Mutations in a minibinder against a Eubacteriales site-specific integrase

Target, the integrase: MKLKDAIEEWLDELDIEKASKETIRAYTNSLKVFSKYMCDSTKLDNIKAIHIKEFAKFNKERGLKIKTQNGHISIISVLYTYLVDEVIVSKNLGYSVKLVNGNDKKEIEVLPKIKLKH

Starting binder: MEEKVKKEAEKFLEKRPKSRKNKRDLKNYGYALLWAFDDDDDDDEDYEKFYKIAEKLAEEFLKKYQ

Computed backbone of the complex, before any changes:
């Protein structure tokens, strides 16, 4: 089963469950980014925890806000909850990356700030 | 927005008895929906707020579904 097809199946299920337009739009947009990163033809069996970690790193390195980084990871985790419950995959690979919380990522700046462009 | 997220999550959790008892799953459901309903692309401090709300909702759902 291709990742692209699994995403479409899940989004169809959300529509049947009467998910709001905001939910469908946000999940579609987020998973489009993930699917493009992995390549649309990628099979689920070839996706491993390391790929989810690399996607999270890619998002961080390209400068996404932490709120958005967490958005992507939470949506991938919810997708994999569906895939596990449908017995399409055996593990929730979204568990490989924790959401960033305020205490873990809010660094106390102890060095002089050098940012002169605000 | 918190009540809107709660009602939306209930649509999906009704069919997910394992996730209803799993705090990590509940937190991910809550965060994903908070982000989906947020149309404001503000600074990094909003992620702390969303994270805390997602934790609060997860705890509320755990109590509800016991």
């Amino acid at each position: 089963m291709k990742l692209k097809d699994a995403i479409e199946e899940w989004l169809d299920e959300l529509d049947i469950e009467k998910a709001s337009k905001e939910t469908i739009r946000a999940y579609t947009n987020s998973l489009k980014v993930f699917s493009k990163y992995m390549c649309d033809s990628t099979k689920l069996d070839n996706i491993k925890a390391i790929h989810i970690k690399e996607f999270a790193k890619f998002n961080k390195e390209r400068g996404l806000k932490i709120k958005t980084q967490n958005g992507h990871i939470s949506i991938i985790s919810v997708l994999y909850t569906y895939l596990v419950d449908e017995v399409i995959v055996s593990k929730n690979l979204g568990y490989s990356v924790k959401l960033v919380n305020g205490n873990d990522k809010k660094e106390i700046e102890v060095l002089p700030k050098i940012k002169l462009k605000h | 927005m918190e009540e809107k997220v709660k009602k939306e999550a209930e649509k999906f959790l009704e069919k997910r008895p394992k996730s209803r008892k799993n705090k990590r799953d509940l937190k991910n459901y809550g965060y994903a929906l908070l982000w989906a309903f947020d149309d404001d692309d503000d600074d990094d401090e909003d992620y702390e707020k969303f994270y805390k709300i997602a934790e609060k909702l997860a705890e509320e759902f755990l109590k509800k579904y016991q």

All structures described here, and every gain, loss or lack of change in binding, are computed estimates rather than measurements.

1. W35Y/Y47N in the starting binder was predicted to strengthen binding. In helix 4, N47 kept the tyrosine's packing against target I66 and K67, and added hydrogen bonds to target N70 and the V100–N103 loop. In helix 3, Y35 retained most of the tryptophan's contacts. A small amide plausibly suited the loop's exposed backbone, although neither mutation was tested alone. This variant became the incumbent.

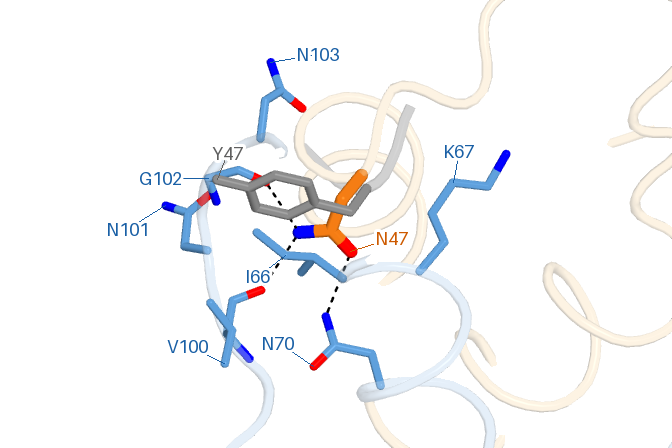
Y47N beside target I66, K67, N70 and V100–N103, with the old side chain gray, the new one orange and target residues blue. These views use one predicted model apiece and draw its polar contacts as dashes; the description keeps to bonds found in a majority of the models.

2. A36S/F37N was expected to reduce affinity. S36, like the alanine, only grazed the target. F37 had rested against target S20 and E22, whereas the smaller N37 hardly reached E22. Loss of that aromatic surface at the end of helix 3 was the likelier cost.

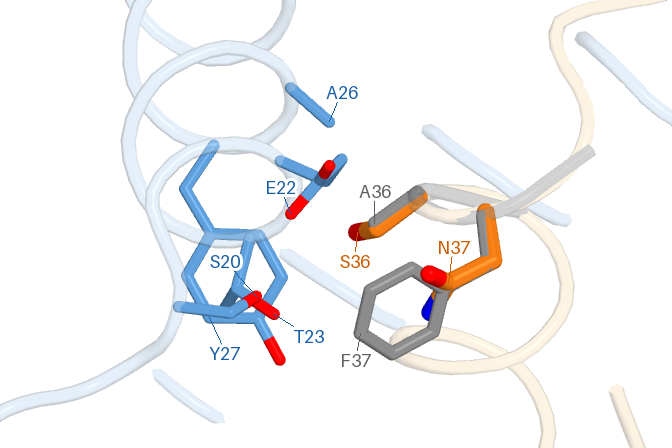
A36S/F37N with target S20, E22, T23, A26 and Y27.

3. N28Q/Y31L/F37Y was predicted to weaken binding. Q28 and Y37 gained hydrogen bonds to target S74 and S20, respectively. However, where the Y31 ring had spanned target N70, G71, S74 and L99, leucine reached only L99. Binder A32 also lost its backbone hydrogen bond to S74. The new polar contacts apparently could not make up for these losses.

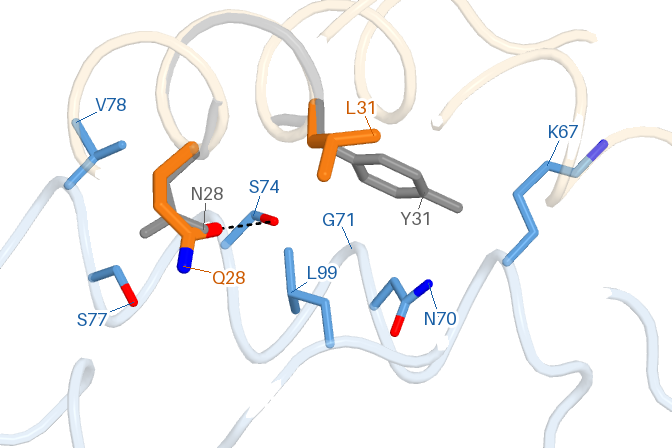
N28Q/Y31L with target N70, G71, S74, S77 and L99.

4. With R24Y/N47L, predicted affinity fell sharply. Y24 still lay against target Y95 and bonded to the V97 backbone, but lacked the arginine's bond to the Y95 backbone. L47 kept the packing on target I66 and K67 while giving up the hydrogen bonds to N70 and the loop. Leucine is close to asparagine in size, which suggested that polarity mattered here, though R24Y may have shared the blame.

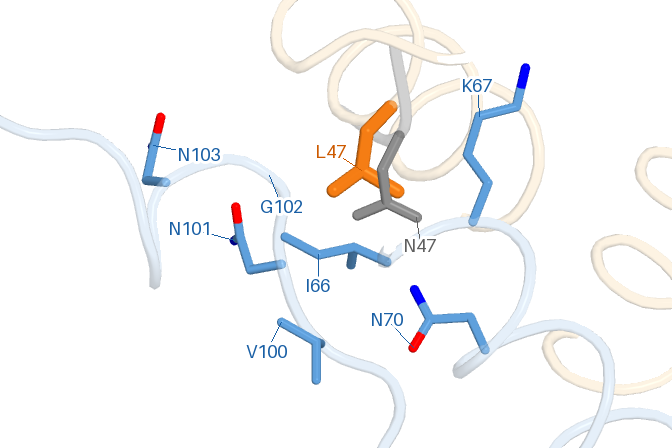
N47L with target I66, K67, N70 and V100–N103.

5. E8L/R16E was expected to diminish binding greatly. In helix 1, E8 had hydrogen-bonded to target S20 and T23, while L8 found no stable contact. In the following loop, R16E replaced a salt bridge to target D85 with two negative charges in close proximity. Either change could have been costly.

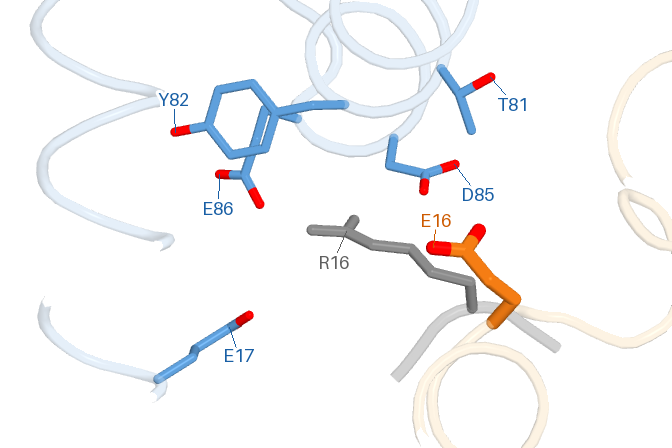
R16E with target E17, T81, Y82, D85 and E86.

6. K4R/F12L/D46V was expected to enhance affinity. R4 formed a salt bridge with target E22, where the lysine had made no lasting contact. L12 kept the phenylalanine's packing on target L14 and A19 but left E17, and binder E8 and K11 settled against the neighboring target loop. V46 exchanged the aspartate's contacts with target N103 for packing on K67. The individual contributions could not be separated, and all three mutations passed into the new incumbent.

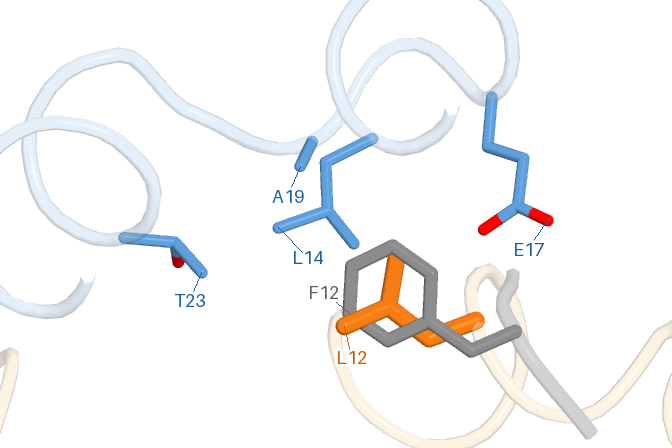
F12L with target L14, E17, A19 and T23.

7. Binding was predicted to weaken with K18A/S19Y/D25T. In helix 2, the old lysine and serine had made only glancing contacts. A18 now packed on target D85, and Y19 lay against target V78 and T81, hydrogen-bonding to W10 and the V78 backbone. T25 preserved the aspartate's bond to target Y95. Meanwhile, helix 1 lost packing on target L14, K18 and A19, so the new contacts may have come at the expense of better ones.

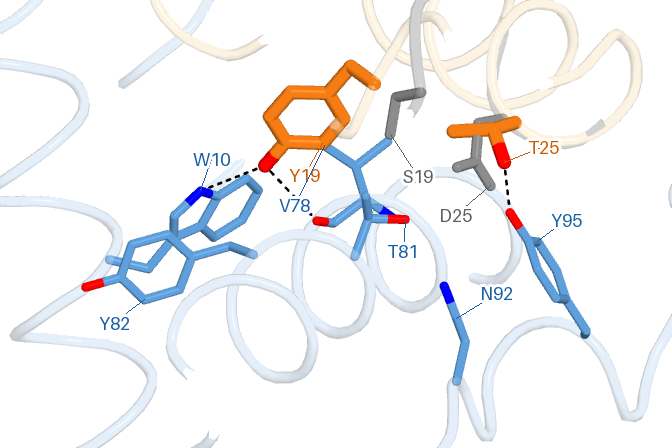
S19Y/D25T with target W10, V78, T81, Y82 and Y95.

8. S19Y/Y29F/E48K was expected to lower affinity. Y19 packed on target T81 and Y82 and bonded to the Y82 backbone, while K48 reached target G102 and N103, a loop the glutamate had only brushed. F29 kept target V78 but lost T81. Helix 1 again gave up packing on target L14 and K18, which may have outweighed the gains.

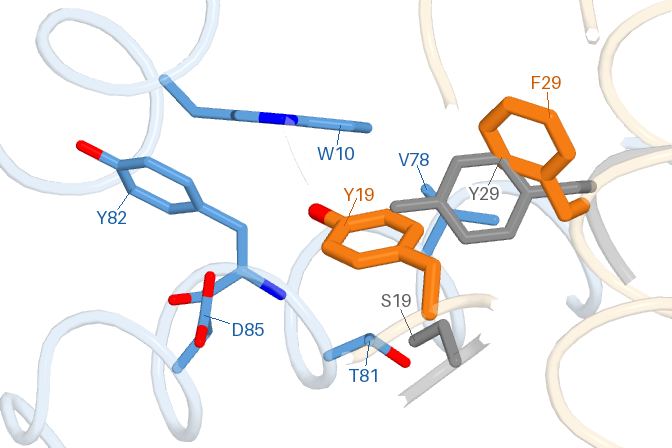
S19Y/Y29F with target W10, V78, T81, Y82 and D85.

9. N22S/E48K/F50L was predicted to weaken binding substantially. S22 remained as marginal to target Y95 as the asparagine had been, while K48 and L50 gained packing on target G102 and K67, respectively. Elsewhere, binder K15 lost its salt bridge to target E13, and binder Y31 slipped off G71. These shifts did not readily explain so large a drop.

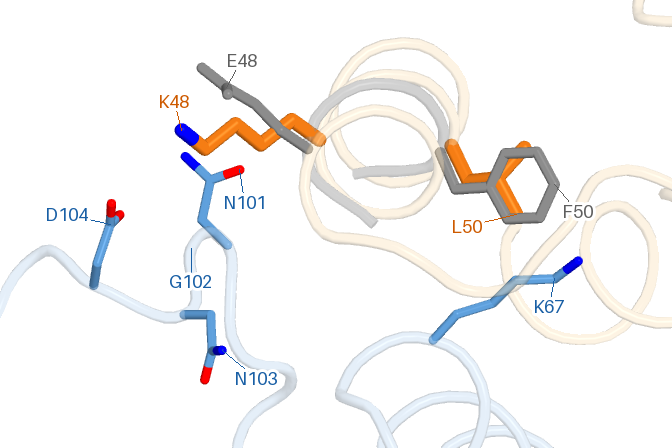
E48K/F50L with target K67 and N101–D104.

10. For S19Y/K27L, the prediction was diminished binding. Y19 packed on target T81 and D85 and bonded to the T81 backbone, and L27 packed on target L99, which the lysine had scarcely met. No contact was evidently lost, so the contacts left this result unexplained.

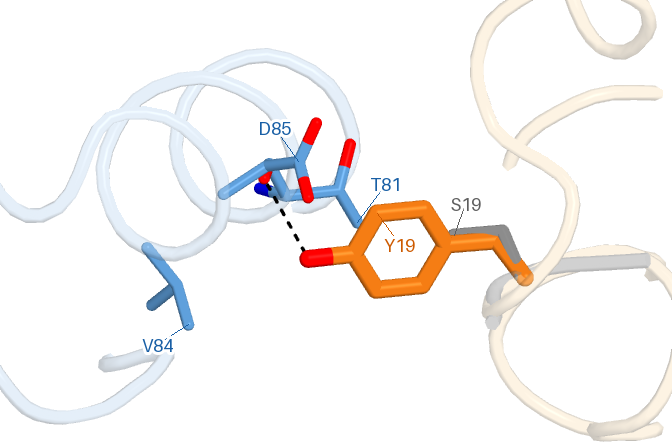
S19Y with target T81, V84 and D85.

11. R24L/L33Y/E48L was expected to reduce affinity markedly. L24 still packed on target Y95, but leucine could not replace the arginine's hydrogen bonds to the Y95 and V97 backbone. Y33 lost the leucine's packing on target T23, and position 48 stayed peripheral. Nearby, binder R4 lost its salt bridge to target E22 and binder E8 its bond to the S20 backbone, perhaps because the larger residue at 33 fitted poorly.

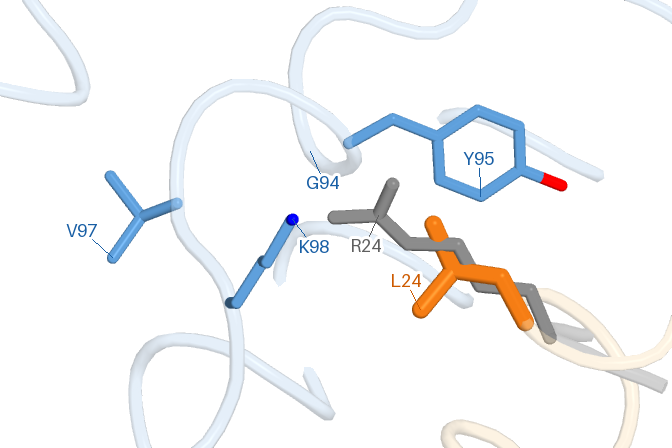
R24L with target G94, Y95, V97 and K98.

12. S19Y/E48K brought a large predicted reduction in affinity. Y19 packed only on target T81, and K48 remained at the fringe of the target loop. The binder lost packing on target L14 and A19, along with the K15 salt bridge to target E13, although R16 picked up E13. Every variant containing S19Y had now fared worse than the incumbent, with differing tyrosine contacts, but the mutation had never been isolated.

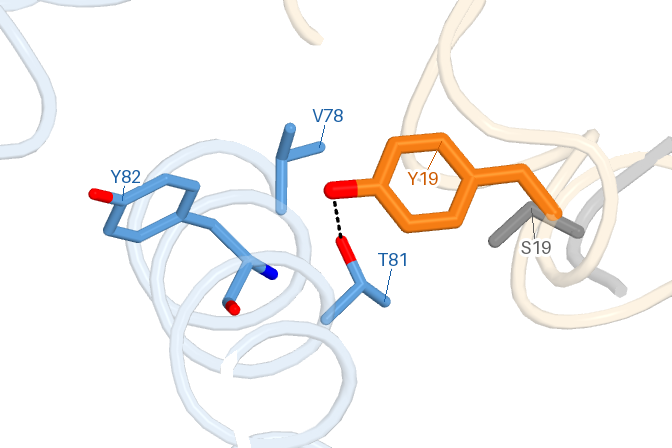
S19Y with target V78, T81 and Y82.

13. N22S/Y31L/L33R was predicted to weaken binding severely. The complex could not be modelled reliably, so the new contacts were unknown. In the incumbent, N22 was marginal, Y31 covered the patch around target G71, and L33 packed on target T23. Shrinking the former of these two packing residues and charging the latter could both have disrupted the fit of helix 3.

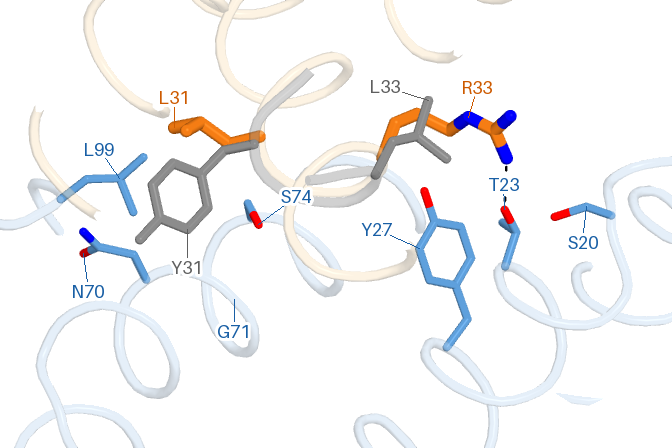
Y31L/L33R with target T23, Y27, N70, G71, S74 and L99.

14. A steep loss of affinity was expected for E8L/Y31H/Y51F, and the binder's placement was uncertain. Leucine could not supply E8's side-chain hydrogen bonds to target S20 and T23, and histidine offered a smaller, more polar ring than Y31. Y51, which had packed on target L99, V100 and N101, lost only its hydroxyl. E8L had also appeared in variant 5, making it a suspect, though not a proven cause.

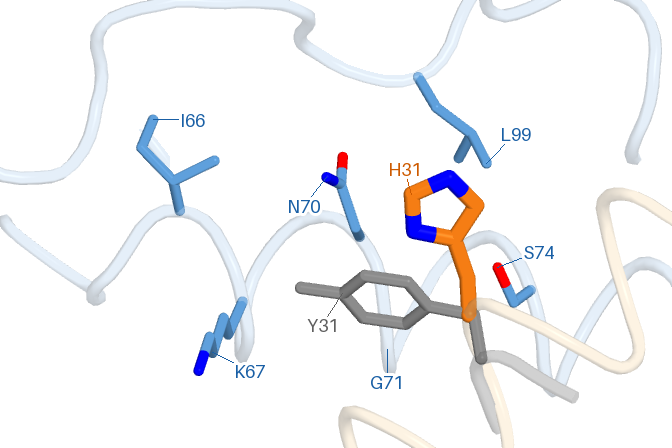
Y31H with target I66, K67, N70, G71, S74 and L99.

15. Y29F/F50L was predicted to leave binding essentially unchanged. F29 held target V78 but not T81, while L50 gained packing on target K67, where the phenylalanine had made no persistent contact. The Y29 hydroxyl thus seemed dispensable, unless the two effects cancelled. The incumbent was retained.

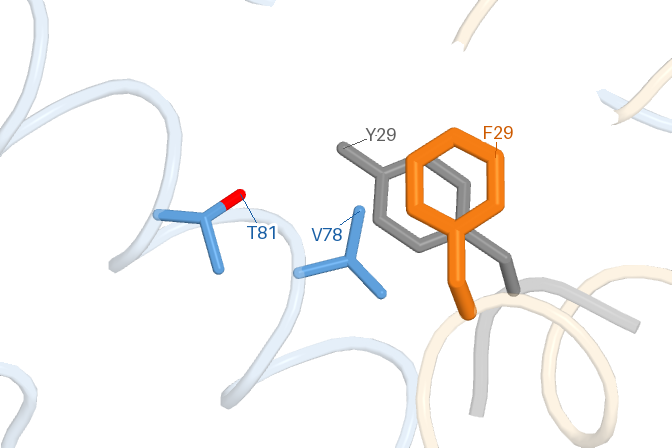
Y29F with target V78 and T81.

16. K11W/D25E/A32L was predicted to diminish binding drastically, with no trustworthy model of the complex. K11 had hydrogen-bonded to the target K18 backbone, and D25 to target Y95. A32 had nestled against target Y27, S74 and I75, close enough for its backbone to bond to S74. Leucine may have been too large for that space, although the other mutations could also have contributed.

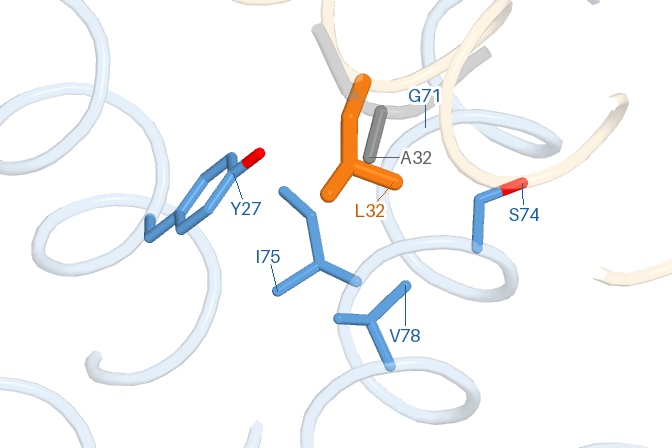
A32L with target Y27, G71, S74, I75 and V78.

The best design overall was variant 6, carrying K4R/F12L/W35Y/D46V/Y47N. It was predicted to bind far more strongly than the starting binder, with a confidently modelled interface.

Final binder: MEERVKKEAEKLLEKRPKSRKNKRDLKNYGYALLYAFDDDDDDDEVNEKFYKIAEKLAEEFLKKYQ

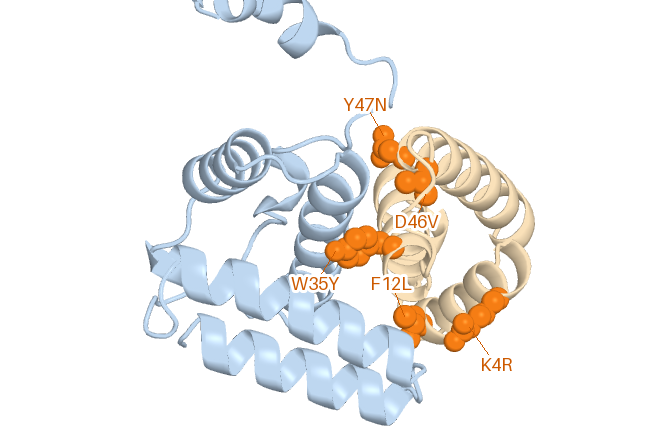
The final complex, with the target pale blue, the binder pale orange and side chains that differ from the start shown as orange spheres.

Because mutations always came in groups, the preferences at single positions remain inferences. At the center, the predictions favored binder helix 3 lying closely along the target's G71–V78 surface, with tyrosine at 31 and 35, a small alanine at 32 and an aromatic ring at 29. Leucine at 33 and phenylalanine at 37 extended the packing to target T23 and E22.

Around that center, the predictions favored polar groups with specific partners: E8 for target S20 and T23, R24 for the Y95 and V97 backbone, and N47 for N70 and the V100 backbone. Positive side chains at 4, 15 and 16 matched the target's acidic E22, E13, E17 and D85. Modest aliphatic residues suited position 12, against target L14 and A19, and position 46, against K67, while Y51 covered the L99–N101 loop.

The predictions argued against leucine at 8, 24 or 47, an acid at 16, a smaller side chain at 31 or 37, and extra bulk at 32 or 33. Variants with tyrosine at 19 or lysine at 48 also consistently lost predicted affinity, even when those residues added contacts.